Arginines against an acidic patch: a minibinder for phenylalanyl-tRNA synthetase alpha

The starting design was a 76-residue minibinder that laid one long helix, its second, across an acidic and aromatic face of the phenylalanyl-tRNA synthetase alpha subunit from Flavobacterium, or possibly one domain of it. This enzyme attaches phenylalanine to its tRNA. Structures and outcomes alike were computed, and no experiment stands behind any of them.

Target sequence: MLIKDDYKQFSLTINSYEFQFSNFKEDLNWLNITIYAQDYENRWKSSGAFLNTFELVNLYNWFLALKNDSMLSSTRIDFLEHELSFSYKGNEQILIVNLDFNFHPNKDKYVYGVDEEYKINFDLKSLELESILSSLEKDLKKYPIR
Starting binder sequence: MTDEELQRRAAAVGFLSLAVVLFERDGRPRVEFIAEDRNGRVIALEYELNSLDPDSDDFEEAFSLFLRQARRRRHQ

Most of the modelled contacts came from the binder's helix 2. Near its end, R71 and R72 formed salt bridges with the target's E18, R74 paired with the target's D27, and H75 sat against F19, S22 and D27. Further back, R68 paired with the target's E81 and lay on F50, E60 hydrogen-bonded to H82, and E61 and D58 rested near F101 and Y112. Outside that helix, the binder's D37 touched the target's F24, and R38 formed a salt bridge with E26. The target thus offered many carboxylates (E18, E26, D27, E81, E83, D100, D115, E116) with aromatic rings between them. Each step below was compared with the working design, meaning the best design up to that point.

The first step combined G14D, E61W and R68Y. The binder's G14 only brushed the target's E26. E61 packed on F101 and Y112 and hydrogen-bonded to N102, though its charge lay close to that of E83. R68 packed on F50 and E81 and held a salt bridge with E81. The triple variant scored far below the working design, which stayed as it was. The model did not place this binder reliably, so its new contacts cannot be described. Losing the positive charge at 68 may have hurt, since tyrosine cannot pair with E81, but three substitutions came together and none can be blamed alone.

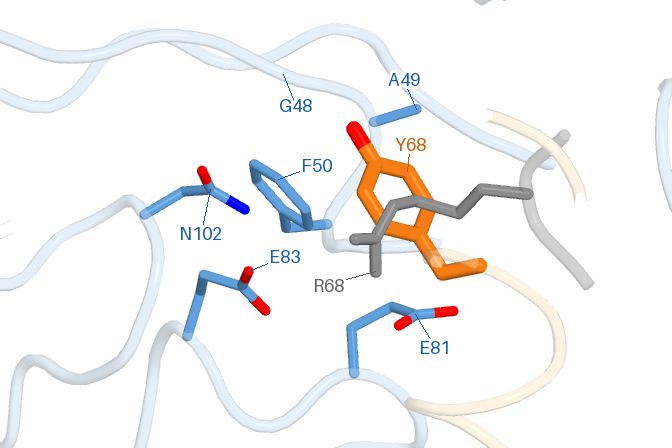
Close-up of R68Y, with the old side chain in gray, the new one in orange and the target's G48, A49, F50, E81, E83 and N102 in blue. The close-ups each come from a single predicted structure, whose polar contacts are dashed; the discussion ignores those that don't recur across predictions.

Next came a single substitution, R71->L. The binder's R71 packed on the target's E18, F19 and W30, formed a salt bridge with E18, and hydrogen-bonded to the backbone of A49. The change was predicted to be severely harmful, and R71 was kept. No dependable placement came out of the model. Leucine can still cover a ring, but it carries neither charge nor polar groups, which probably explains why it could not replace arginine beside E18.

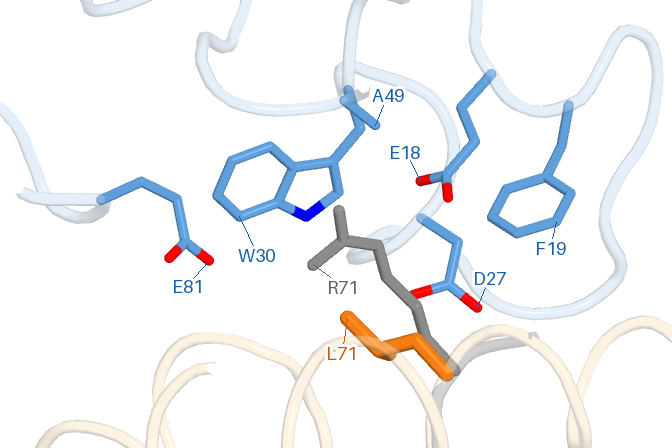
Close-up of R71L, the variant laid onto the earlier design's pose, with the target's E18, F19, D27, W30, A49 and E81.

The third step joined R38W, N50R and R71Y. The binder's R38 held the salt bridge with the target's E26, N50 made slight contact with Y112, and R71 had the contacts just described. Predicted binding was greatly reduced, and all three substitutions were dropped. Again the binder's position was too uncertain to read contacts from. Two arginines that paired with target acids had been replaced by uncharged aromatics, a likely source of trouble, although the step cannot separate the effects of 38, 50 and 71.

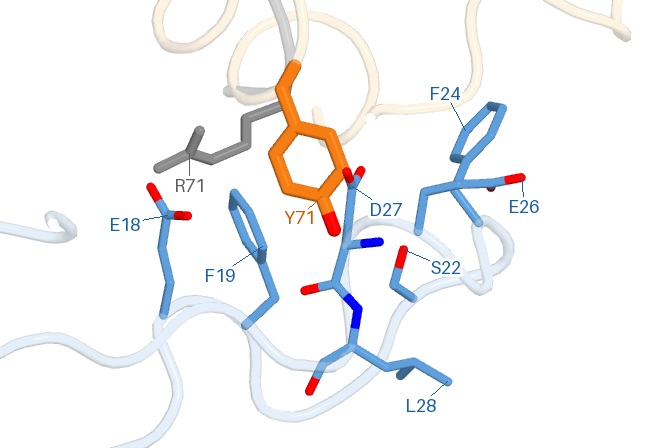
Close-up of R71Y, the variant laid onto the earlier design's pose, with the target's E18, F19, S22, F24, E26, D27 and L28.

R74->V was tried alone. On the binder, R74 packed on the target's F24 and formed a salt bridge with D27. The variant scored far below the working design, so R74 stayed. The model offered no settled pose for it. Valine is small and uncharged, so the pairing with D27 could not survive, and that loss is the probable reason.

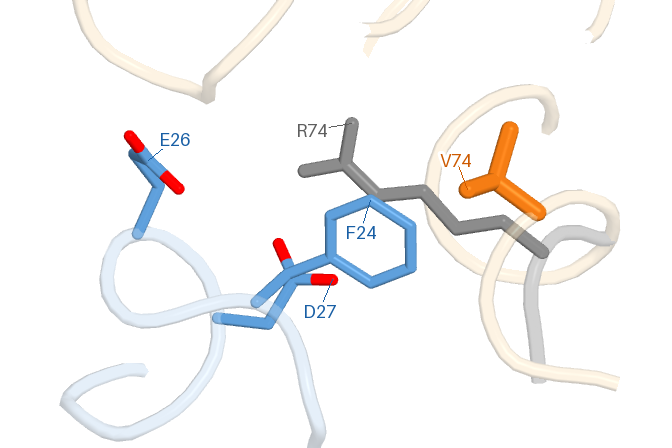
Close-up of R74V, the variant laid onto the earlier design's pose, with the target's F24, E26 and D27.

The following step was E60->R, a reversal of charge. The binder's E60 packed on the target's H82 and hydrogen-bonded to it. Predicted binding was improved, and R60 was carried forward. The new arginine still packed on H82, but the hydrogen bond was no longer seen. The gain therefore did not come from a larger count of listed contacts. A plausible reason is charge: H82 lies between E81 and E83 in the target's sequence, and a positive side chain should suit those surroundings better than a negative one.

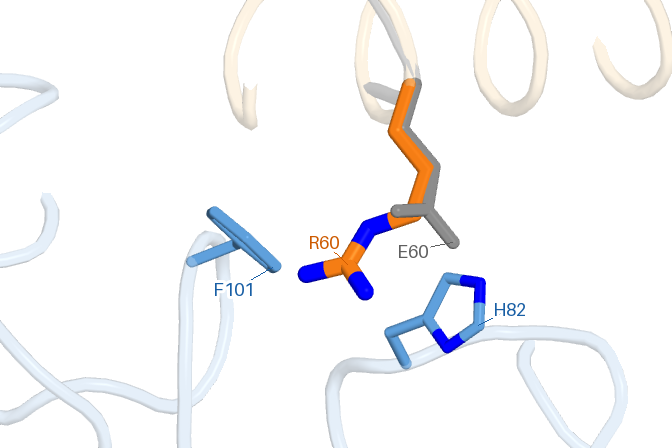
Close-up of E60R, with the target's H82 and F101.

D58->E came next, on the design that now carried R60. The binder's D58 packed on the target's Y112. The longer acid was predicted to be helpful, and E58 joined the working design. It packed on Y112 just as aspartate had, with the same charge. The extra length may have let it lie better against the ring, but the contacts themselves do not explain the improvement.

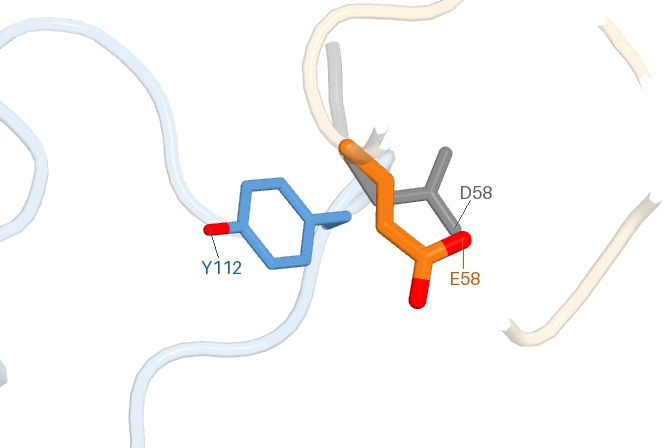
Close-up of D58E, with the target's Y112.

The next step made three substitutions: A12Q, V13D and D57R. The binder's A12 and V13 in helix 1 merely skirted the target's helix, A12 near E26 and V13 near E26 and D27. D57, in helix 2, packed on F101. With all three in place, predicted binding was stronger, and Q12, D13 and R57 were carried forward. R57 kept F101 and added a salt bridge with the target's D100, a hydrogen bond to Y110 and another to the backbone of D115. Q12 and D13 still had only marginal contacts. Elsewhere, the binder's R9 now packed on L80, H75 gained a hydrogen bond to D27, and R71 exchanged its salt bridge with E18 for one with E81, losing its hydrogen bond to the A49 backbone. E61 no longer packed on Y112. Placing a positive charge by D100 is the likeliest source of the gain, but this step did not isolate it.

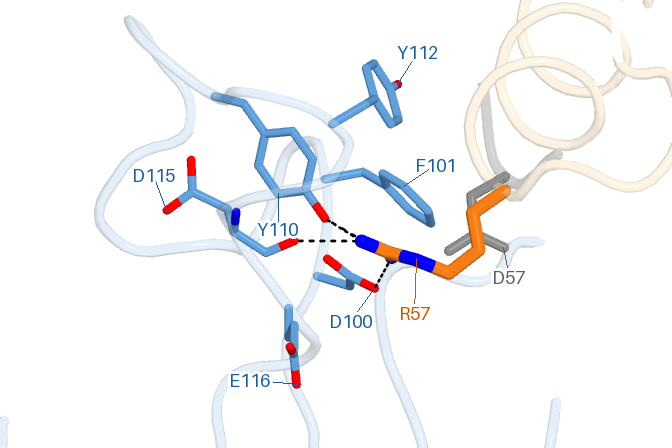
Close-up of D57R, with the target's D100, F101, Y110, Y112, D115 and E116.

R68->M then tested position 68 alone. R68 was still packing on the target's F50 and E81, with its salt bridge to E81. Predicted binding was far weaker, and the arginine was retained. The model could not settle on a pose. Methionine is long and flexible but uncharged, which suggests that length without a positive charge was not enough next to E81.

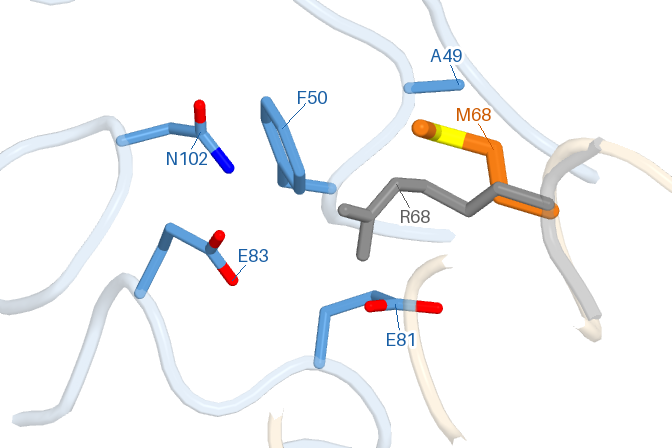
Close-up of R68M, the variant laid onto the earlier design's pose, with the target's A49, F50, E81, E83 and N102.

Position 74 was revisited with R74->D. The binder's arginine there still packed on the target's F24 and paired with D27. Aspartate was predicted to be very harmful, and the working design did not change. No trustworthy pose was returned. An acid facing D27, with E26 nearby, would be expected to repel where arginine had attracted.

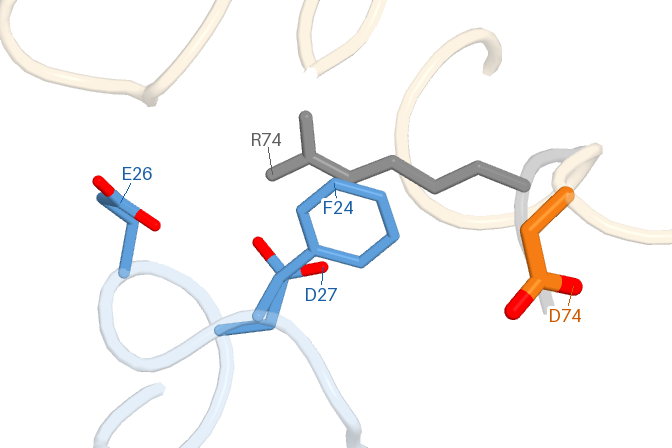
Close-up of R74D, the variant laid onto the earlier design's pose, with the target's F24, E26 and D27.

E61->P put a proline within helix 2. The binder's E61 packed on the target's F101 and lay near the like charge of E83. The variant scored below the working design, a plain loss though not a collapse, and E61 was kept. P61 packed on both F101 and Y112, and it removed the like charge near E83. However, R68 lost its packing on E81 and R71 its salt bridge with E81. Proline disfavors regular helix, so a disturbance of the helix that carries those arginines is a reasonable explanation.

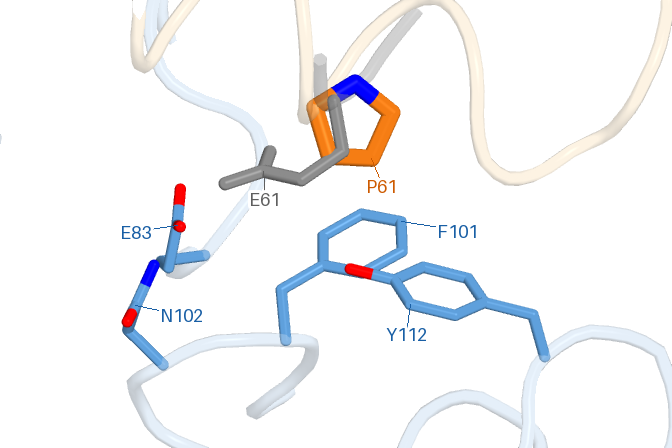
Close-up of E61P, with the target's E83, F101, N102 and Y112.

In the loop, N50->L was tried by itself. The binder's N50 came only marginally near the target's Y112. Predicted binding was unchanged, and N50 was left in place. L50 did pack on Y112, as a greasy side chain might be expected to do beside a ring, yet this extra contact brought no predicted benefit.

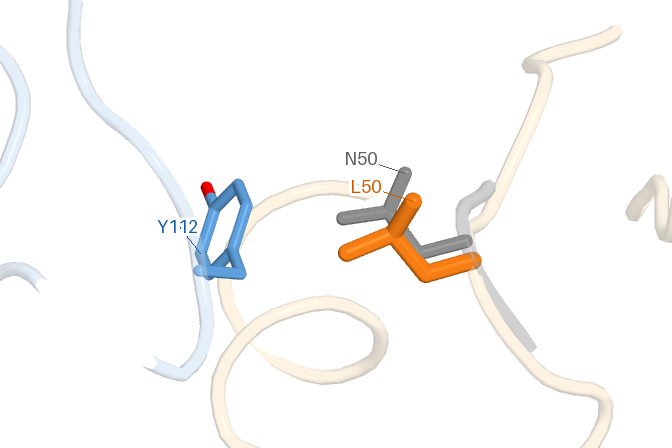
Close-up of N50L, with the target's Y112.

R57->H examined the recently introduced arginine alone. In the working design, R57 paired with the target's D100, packed on F101, and hydrogen-bonded to Y110 and to the backbone of D115. Histidine scored far below it, and R57 remained. The model gave no reliable arrangement. Histidine is shorter and mostly uncharged at neutral pH, so it probably could not replace arginine's pairing with D100.

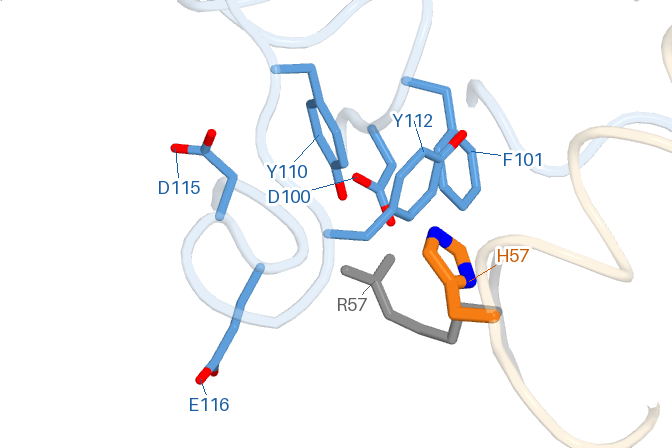
Close-up of R57H, the variant laid onto the earlier design's pose, with the target's D100, F101, Y110, Y112, D115 and E116.

S64->K added a positive charge to helix 2. The binder's S64 was only just within reach of the target's E81 and H82. The substitution was predicted to be harmless but no better, so S64 stayed. K64 packed on H82 and hydrogen-bonded to it and to the backbone of L80, while R57 and E61 both gained packing on Y112. Against that, R71 lost its salt bridge with E81. The new contacts and the lost one may have roughly cancelled out.

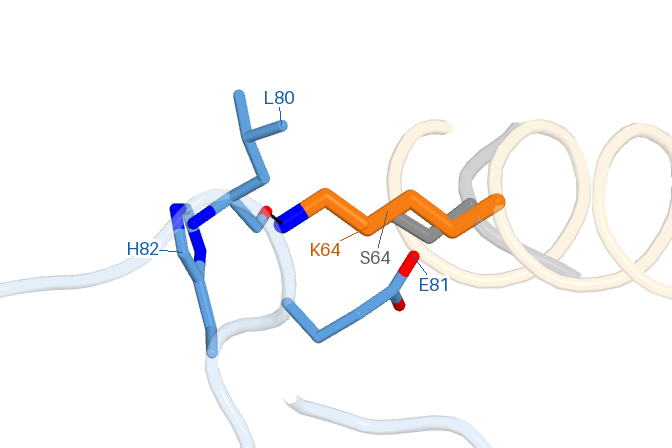
Close-up of S64K, with the target's L80, E81 and H82.

Another step combined R57D, E58D and E61M. On the binder, R57 held its contacts with the target's D100, F101, Y110 and D115, E58 packed on Y112, and E61 packed on F101. Predicted binding was drastically reduced, and none of the three was kept. The binder settled in a different pose, where D57 packed on F54, M61 packed on W30, N52 and F54, and D58 had no lasting contact. Loss of the positive charge near D100 probably contributed. Still, the starting design had tolerated aspartate at both 57 and 58, so the blame cannot be assigned to one residue.

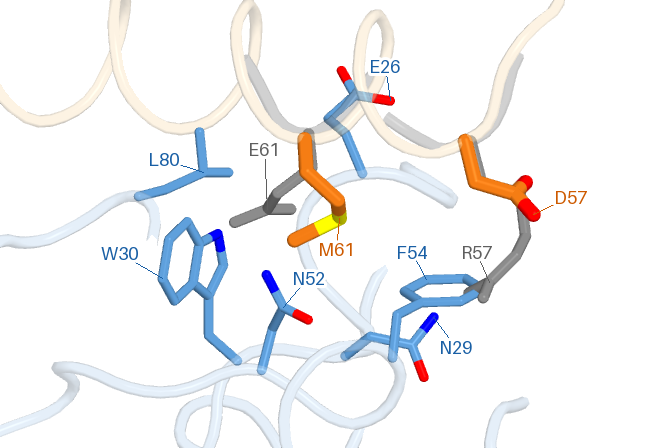
Close-up of E61M and R57D, the old binder laid onto the new pose, with the target's E26, N29, W30, N52, F54 and L80.

R74->F offered an aromatic at position 74. The arginine it replaced packed on the target's F24 and formed the salt bridge with D27. The variant scored far below the working design, and R74 was retained. Its pose could not be trusted. Phenylalanine could in principle stack on F24, but it cannot pair with D27, which again points to the charge as the feature that mattered.

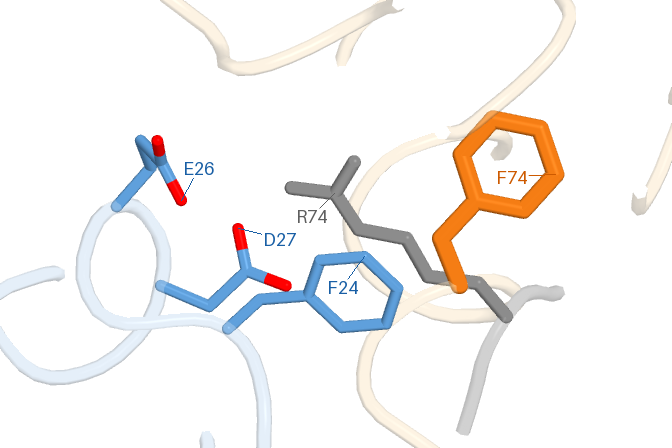
Close-up of R74F, the variant laid onto the earlier design's pose, with the target's F24, E26 and D27.

D37E, E61A and R68F were then made together. The binder's D37 packed on the target's F24, E61 on F101, and R68 on F50 and E81 with its salt bridge to E81. This combination was predicted to be strongly harmful, and the working design stood. Here the new contacts could be read: E37 had little more than a glancing contact with F24, A61 packed on F101 and Y112, and F68 packed on A49 and F50. N50 gained a hydrogen bond to the backbone of Y112 and R74 packed on D27, while H75 lost its packing on D27. F68 filled space beside F50 but had no charge for E81, a likely part of the loss, though the other two substitutions may have added to it.

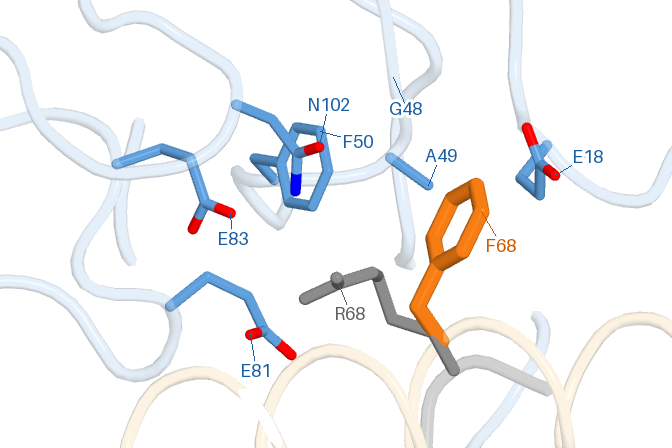
Close-up of R68F, with the target's E18, G48, A49, F50, E81, E83 and N102.

The last step was V21->L, in the first strand of the binder. V21 had no steady contact with the target. Predicted binding was unchanged, and V21 was kept. L21 did not reach the target either, so a small increase in greasy bulk away from the interface would be expected to matter little.

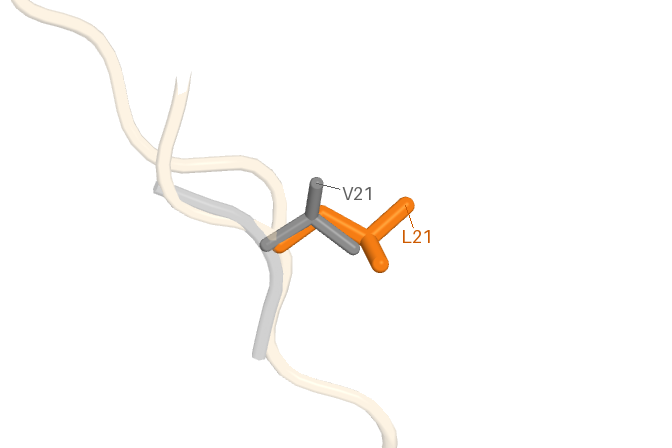
Close-up of V21L, with no target residue close enough to be drawn.

The best design overall was therefore the one reached with A12Q, V13D and D57R, added to E60R and D58E. It scored far above the starting design, and its modelled interface was confident.

Final binder sequence: MTDEELQRRAAQDGFLSLAVVLFERDGRPRVEFIAEDRNGRVIALEYELNSLDPDSREFREAFSLFLRQARRRRHQ

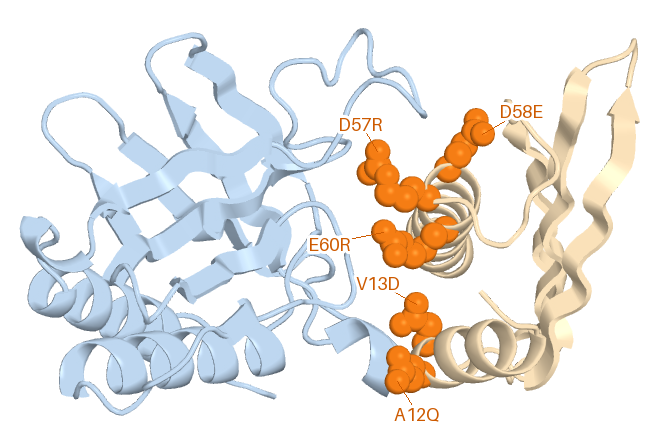
The whole final complex, with the target in pale blue, the binder in pale orange and the side chains that differ from the start as orange spheres.

What this target wants, as far as the predictions go, is a helix that presents arginines to its carboxylates. The clearest case is binder position 74, beside the target's D27 and F24: valine, aspartate and phenylalanine each failed badly there on their own, so the predictions favor arginine. Position 71 also favored arginine, near E18, E81 and W30. Leucine alone was very harmful, while tyrosine was seen only in a combination. At 68, next to E81 and F50, methionine alone was very harmful, and tyrosine and phenylalanine appeared only in losing groups. At 57, arginine suited D100, Y110 and F101. It arrived with two other substitutions, but replacing it with histidine alone was severely harmful.

Around these positions, the predictions favored arginine over glutamate at 60, by H82, and glutamate over aspartate at 58, against Y112. E61 was best left alone: proline there was harmful, and alanine, methionine and tryptophan were tried only in losing combinations. R38 near E26, R72 near E18, and H75 near S22 and D27 also make sense as polar or charged partners, but none of them was tested alone. Positions 50, 64 and 21 appeared tolerant of the single substitutions tried.

The main things to avoid are trading an arginine that faces a target acid for a greasy, aromatic or acidic residue, and placing proline in helix 2. Extra contacts alone are a poor guide, since L50 and K64 both gained some without any predicted improvement.